The target is a GIY-YIG nuclease family protein from Undibacterium.

Target sequence: MDRLRKSQLKFAYKMALPPHGLYVIRNLATGACYVDISTNTTSMLNRHRFELVRGNHRCKAMQQDWKQYGDAGFVMEVLQPLEERAEPDFDYAAALAEMLKQWRENNPALVEKLYNS

Starting minibinder sequence: GILIPKVNIYLAPEEEEPIYMLNGEEKKSLEELIKELKKIVEEKKKELKKKGLEEKELLMNVKYIKNGKRYQMQGAGNLDKFIEYLVERIAN

Modelled complex:
Amino acid sequence: MDRLRKSQLKFAYKMALPPHGLYVIRNLATGACYVDISTNTTSMLNRHRFELVRGNHRCKAMQQDWKQYGDAGFVMEVLQPLEERAEPDFDYAAALAEMLKQWRENNPALVEKLYNS
Amino acid sequence: GILIPKVNIYLAPEEEEPIYMLNGEEKKSLEELIKELKKIVEEKKKELKKKGLEEKELLMNVKYIKNGKRYQMQGAGNLDKFIEYLVERIAN
Repeated sequence: MDRLRKSQLKFAYKMALPPHGLYVIRNLATGACYVDISTNTTSMLNRHRFELVRGNHRCKAMQQDWKQYGDAGFVMEVLQPLEERAEPDFDYAAALAEMLKQWRENNPALVEKLYNS
Repeated sequence: GILIPKVNIYLAPEEEEPIYMLNGEEKKSLEELIKELKKIVEEKKKELKKKGLEEKELLMNVKYIKNGKRYQMQGAGNLDKFIEYLVERIAN
């Protein structure tokens, strides 16, 4: 029985993440961060990594640090997933905007070090 | 660097029977997973160094469950800092 239940849990953990949320790209050497909301955090982080690896990211300060410290100096993370709602009219944009606002209010020291202030 | 080897990690440490998986293989504890991860990363770094490729080509992907919510984390090459950060995120 434990093997069957555990296999079901392992399958559930392989399911896609909720798409909406707050994410971070963190420079572990300096503590500088890039923080934003997205309707698809996984896709957005993949795009950020692709652009940073190619050397053409729009955030020039982060791109410069990426070249200096390498991708080994960075972590990309979903900070707060926004779980999917059953309501077809749920305002995800408003919920995401509030999530970012609350994060900024709760983390003023990190806001001072943001790549994307 | 066109070839990016990946290491996939799945963690559900808050379950009654905690789950720790590395590249599809279950480990008995987080400590065992970390030990094997370090071994894999060191072996891949040596391979990349022999080919003139830097460790920045090795990508670690973590999915974990905490407080009923699903999270994702990605890091590369600097294994000691990545593991320290991962452990802090899981423990807190």

All structures and binding changes described here are computational predictions, and none has been confirmed by measurement.

Carrying Gln72Glu and Ala76Ser, the binder is predicted to bind better than the starting design. Both positions lie in its fourth strand. Glu72 keeps the hydrogen bond to target Thr42 and the backbone pairing with Val78, and packs against these two residues instead of Leu17. Ala76 only grazed the target, whereas the Ser76 hydroxyl bonds to the backbone of target Asp71. Binder Arg70 and Gln74 also gain hydrogen bonds, to the target's Leu17 backbone and Asn46 respectively. The richer polar network may explain the gain, though neither substitution can be credited alone. Both are carried forward.

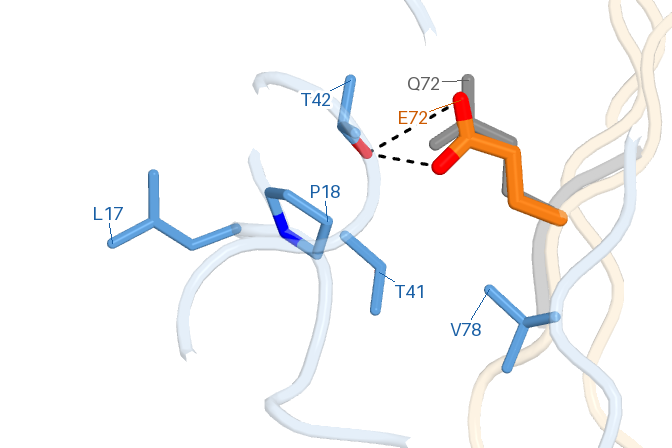
Gln72Glu beside target Leu17, Thr42 and Val78, with the old side chain in gray, the new one in orange and target residues in blue. Only one of the repeated predictions is pictured each time, with dashes for its possible hydrogen bonds; the text goes by what most predictions agree on, which may be fewer bonds.

Under Glu16Met and Lys63Trp, predicted binding is severely impaired, and no reliable complex emerges. Binder Glu16, in a loop, had no stable contact, and Lys63, in the third strand, only brushed target Tyr13 and Ala16. A bulky tryptophan may not fit there, but its effect cannot be separated from that of the methionine.

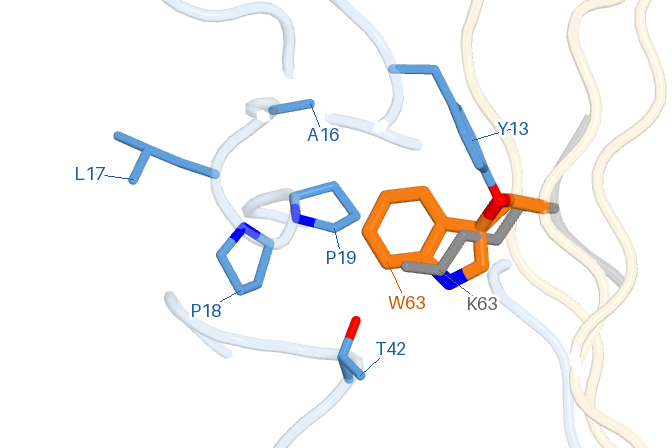
Lys63Trp with target Tyr13, Ala16 and Leu17.

The Gln74Phe, Tyr85Ser variant is expected to bind far more weakly than the best design so far. Binder Gln74 hydrogen-bonds to target Asn46 and Arg49. Phenylalanine keeps the backbone pairing with Met76 but trades those side-chain bonds for packing on Leu45 and Met76. In the binder's second helix, Tyr85 bonds to target Arg26 and Glu77 and also lies against Leu28 and Val75, while the short serine scarcely reaches Val75. The binder shifts, and either loss could be responsible.

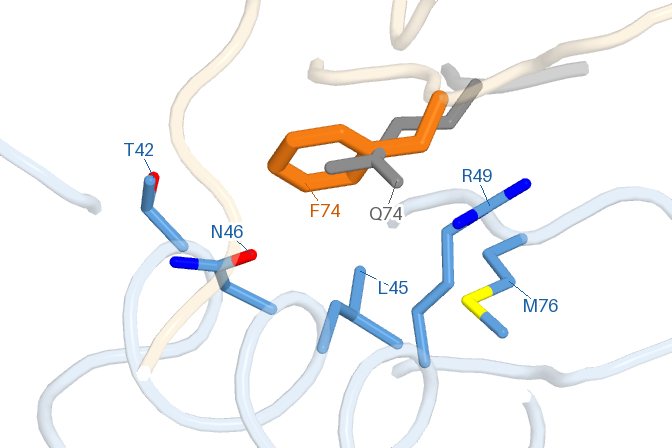
Gln74Phe with target Leu45, Asn46, Arg49 and Met76.

For Glu26Asp, the computed verdict is neutral. This binder loop residue forms salt bridges with target Lys6 and Lys10, and the shorter aspartate retains only the second. Keeping the charge and one partner appears sufficient. With no clear gain, Glu26 stays.

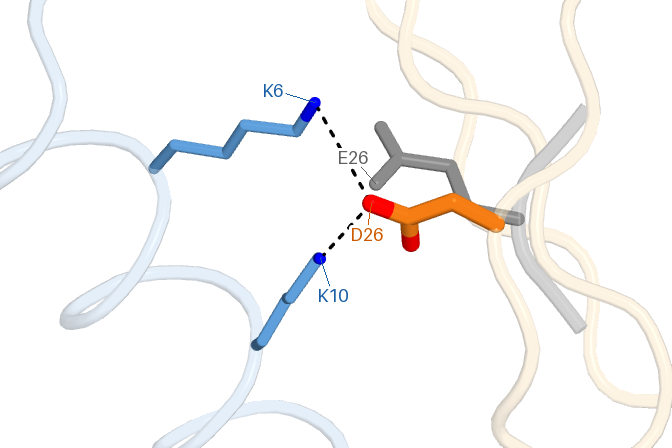
Glu26Asp with target Lys6 and Lys10.

With Lys69Val, predicted affinity falls far below that of the best design so far. Both side chains pack on target Pro81 from the binder's fourth strand, so the local contact does not explain the drop. Some packing is gained nearby, but binder Ile19 and Glu26 lose target Lys10, and binder Ala12 loses Tyr13. The cost may therefore be indirect.

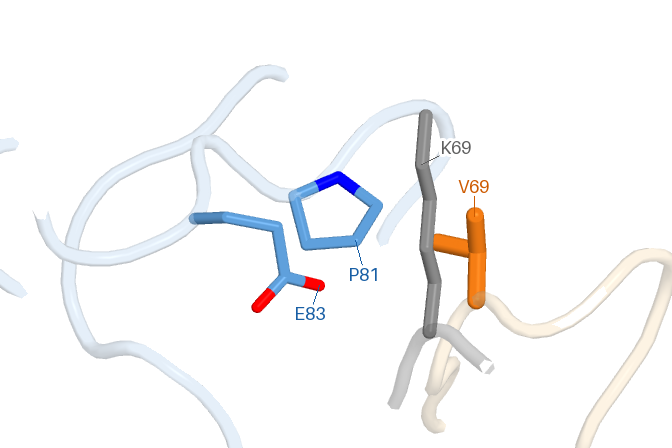
Lys69Val with target Pro81 and Glu83.

The Tyr71Phe form of the binder is modelled as gripping the target less tightly. This fourth-strand ring still meets target Pro81, but its other partner changes from Val78 to Leu79. Binder Arg70 loses its bond to the target's Leu17 backbone, and binder Ala12 and Ile65 leave Tyr13. The tyrosine hydroxyl has no evident bonding partner on the target, yet may help position the ring and its neighbours.

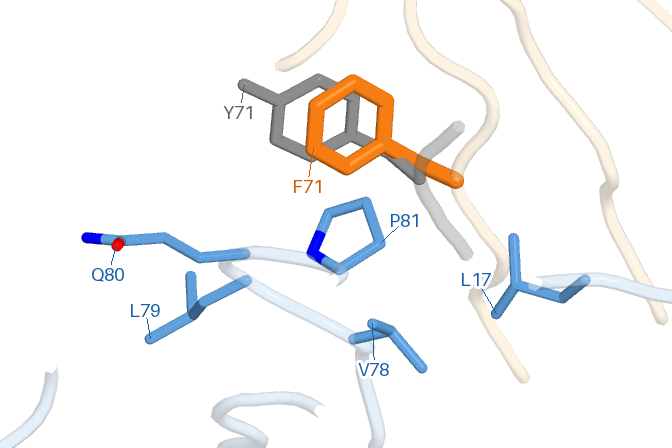
Tyr71Phe with target Val78, Leu79 and Pro81.

Carrying Ala12Ile and Ser76Asp, the binder is predicted to be much impaired, with no dependable placement on the target. Ala12, in its first strand, rested on target Tyr13, where isoleucine may be too large. Aspartate replaces the hydroxyl bonded to the backbone of target Asp71 and would bring two acids together. Either explanation is plausible.

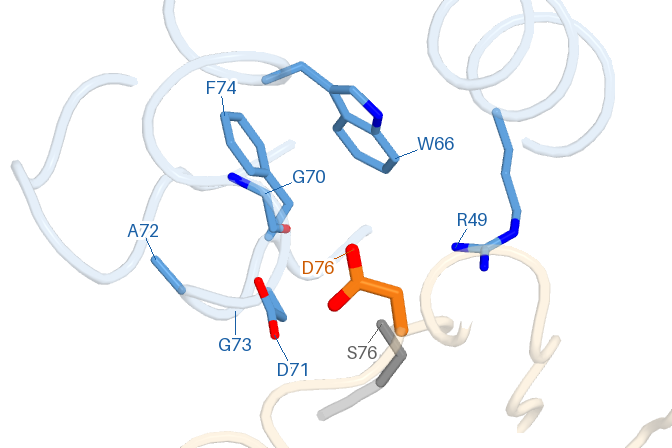
Ser76Asp with target Arg49, Asp71 and Ala72.

Binding under Met73Phe is predicted to deteriorate sharply, again without a credible complex. Binder Met73 packs on target Val75 and Glu77, between the two binder residues whose backbones pair with the target's strand. A flexible methionine can adapt to such a space, while a rigid ring may disrupt the pairing.

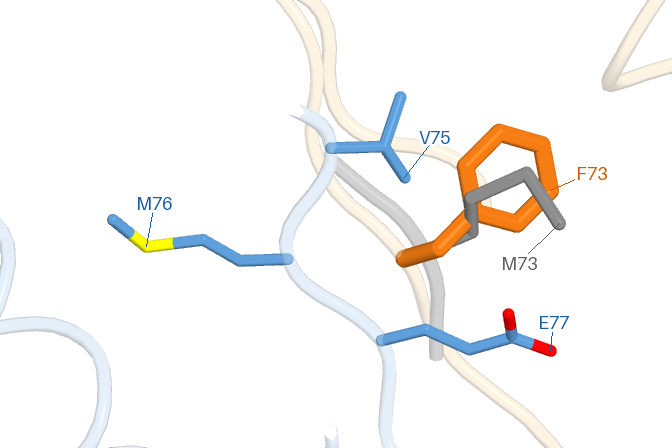
Met73Phe with target Val75, Met76 and Glu77.

The Glu57Asp variant is expected to bind more strongly than the best design so far. Glu57, in a binder loop, had no lasting contact, and Asp57 lies near target Asp71, a pairing of like charges that cannot explain the gain. Elsewhere, binder Tyr10 gains packing on target Lys10 as binder Ala12 leaves Tyr13. The benefit may come from an altered fit against that target helix. Asp57 is carried forward, and in this design binder Glu17 and Glu26 both form salt bridges with target Arg3.

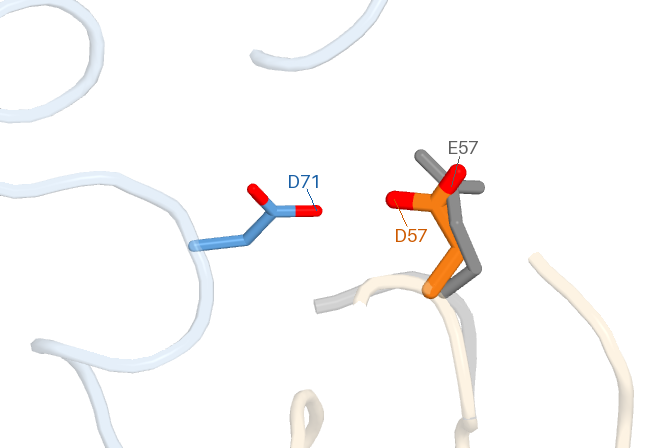
Glu57Asp with target Asp71.

For Glu17Arg with Gln74Tyr, the computed verdict is a large loss. Reversing the charge at binder loop position 17 removes the salt bridge to target Arg3 and leaves an arginine against target Arg5. Tyr74, like the earlier phenylalanine, packs on target Leu45 and Met76 but gives up the bonds to Asn46 and Arg49. The binder moves, and its Arg70 loses target Leu17 and Pro19. Both rings tried at position 74 accompany large losses, although neither is tested alone.

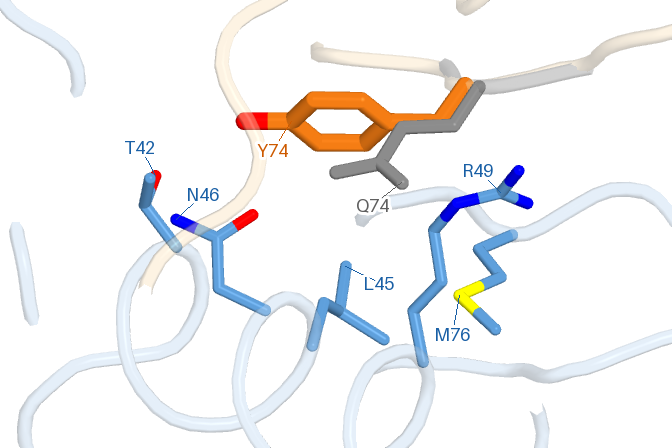
Gln74Tyr with target Leu45, Asn46, Arg49 and Met76.

With Glu17Gly alone, predicted affinity decreases. Glycine makes no persistent contact, so the salt bridge to target Arg3 disappears. The binder shifts and its Tyr10 leaves target Lys10. Together with the arginine variant, this suggests that an acid here helps hold the target's N-terminal helix, though glycine may also loosen the binder loop.

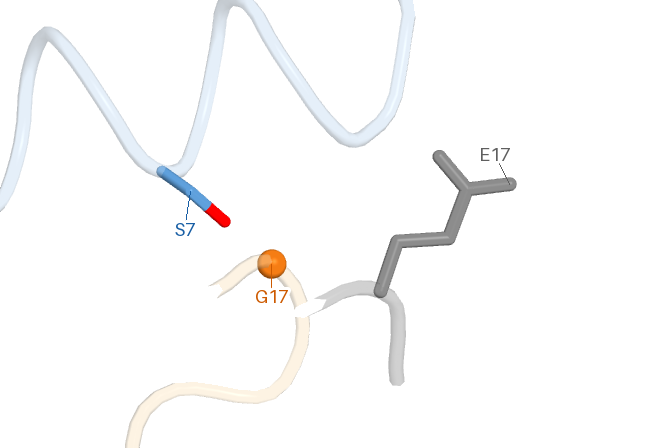
Glu17Gly near target Ser7, with the old binder laid onto the new pose.

The Phe82Asp form is predicted to grip far less tightly and yields no trustworthy complex. Phe82, in the binder's second helix, makes only glancing contact with target Val75. Its main role may be to pack the binder's own core, where a charged aspartate would be costly.

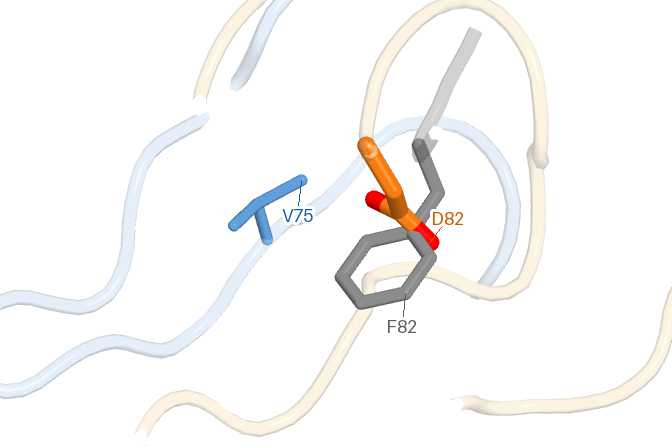
Phe82Asp near target Val75, with the variant laid onto the earlier design's pose.

Carrying Glu72Phe, the binder is predicted to bind less well than the best design so far. The ring packs broadly on target Leu17, Thr42, Leu45 and Val78, and the backbone pairing survives. However, the hydrogen bond to Thr42 is lost, binder Arg70 lets go of target Leu17 and Pro19, and binder Tyr10 leaves target Lys10. Added hydrophobic contact apparently fails to repay these losses.

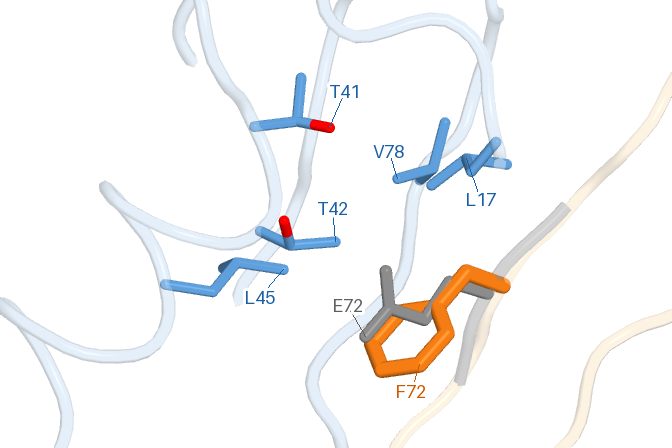
Glu72Phe with target Leu17, Thr42, Leu45 and Val78.

Under Glu26Gln and Gly77Lys, predicted binding is greatly impaired, and the model cannot place the binder with confidence. Glutamine removes the charge that paired with target Arg3. Binder Gly77 sits in a loop just within reach of target Ala72, where a long side chain could crowd the interface or strain the backbone. Their contributions cannot be separated.

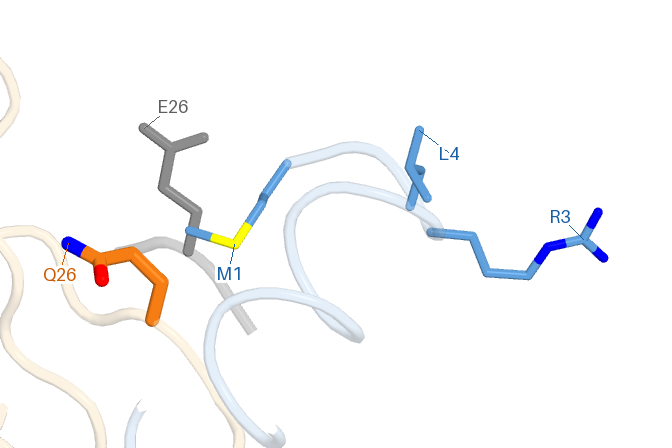
Glu26Gln with target Met1, Arg3 and Leu4.

The Glu26Leu, Ser76Glu variant is expected to bind much more weakly than the best design so far. Leu26 exchanges the salt bridge to target Arg3 for packing on Leu9. Glu76 loses the bond to the target's Asp71 backbone, but gains a salt bridge to Arg49, packing on Trp66 and backbone pairing with Phe74. These contacts look favorable, yet the binder shifts and its Arg70 loses target Leu17 and Pro19. New contacts seem a poor guide when established ones are displaced.

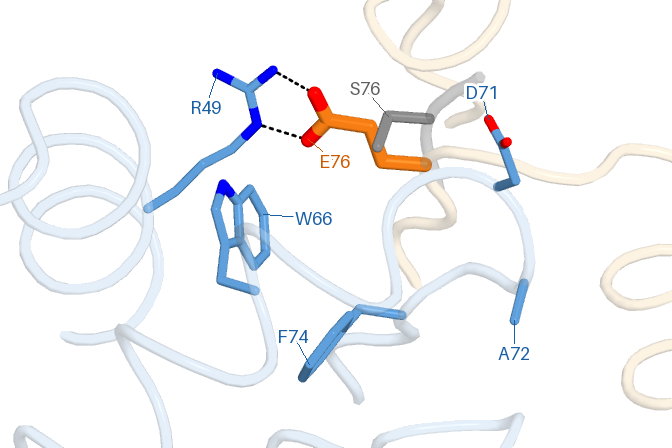
Ser76Glu with target Arg49, Trp66, Asp71 and Phe74.

For Tyr10Phe, the computed verdict is a loss. Tyr10, in the binder's first strand, packs on target Ser7, Lys10 and Phe11. Phenylalanine meets Tyr13 instead, and binder Arg70 loses target Pro19. The hydroxyl may suit the partly polar surface around Ser7 and Lys10, although no hydrogen bond from it to the target is evident.

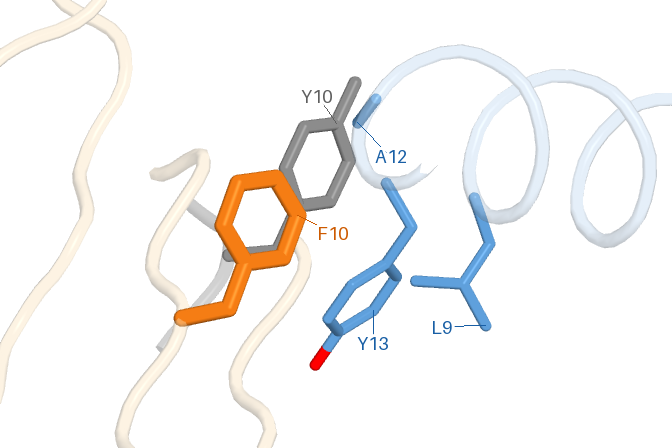
Tyr10Phe near target Leu9, Ala12 and Tyr13, with the old binder laid onto the new pose.

The best design overall combines Gln72Glu, Ala76Ser and Glu57Asp. It is predicted to bind far better than the starting design, and its interface is modelled with confidence.

Final sequence: GILIPKVNIYLAPEEEEPIYMLNGEEKKSLEELIKELKKIVEEKKKELKKKGLEEKDLLMNVKYIKNGKRYEMQGSGNLDKFIEYLVERIAN

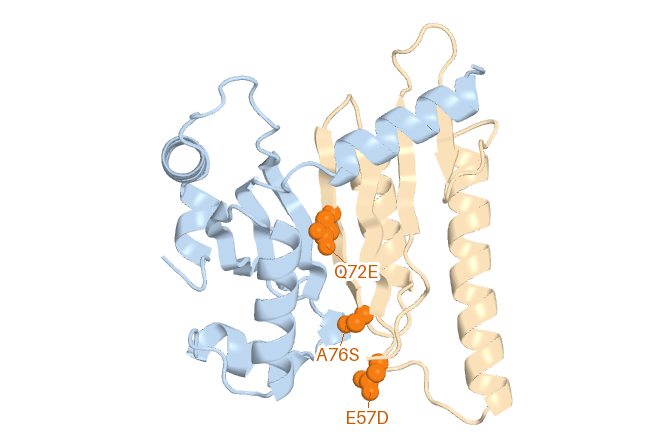
The final complex, with the target in pale blue, the binder in pale orange and side chains that differ from the start as orange spheres.

The predictions favor a binder whose fourth strand pairs with the target's backbone at Met76 and Val78. Along that strand, the preferred pattern is polar side chains at 72, 74 and 76: glutamate for target Thr42, glutamine for Asn46 and Arg49, and serine for the Asp71 backbone. Binder Lys69, Tyr71 and the flexible Met73 supply packing, while Arg70 bonds to the target backbone from Lys14 to Pro18. Binder Tyr85 and Arg89 engage the area around target Glu77. Against the target's N-terminal helix, the models favor Tyr10 and acids at binder positions 17 and 26, facing Arg3. They also prefer Asp57, for reasons its own contacts do not reveal.

The predictions argue against phenylalanine at binder positions 10, 71, 72 and 73, valine at 69, glycine at 17 and aspartate at 82. Rings at 74, acids at 76 and uncharged residues at 26 also fare badly, but only in paired substitutions, so those warnings are less certain.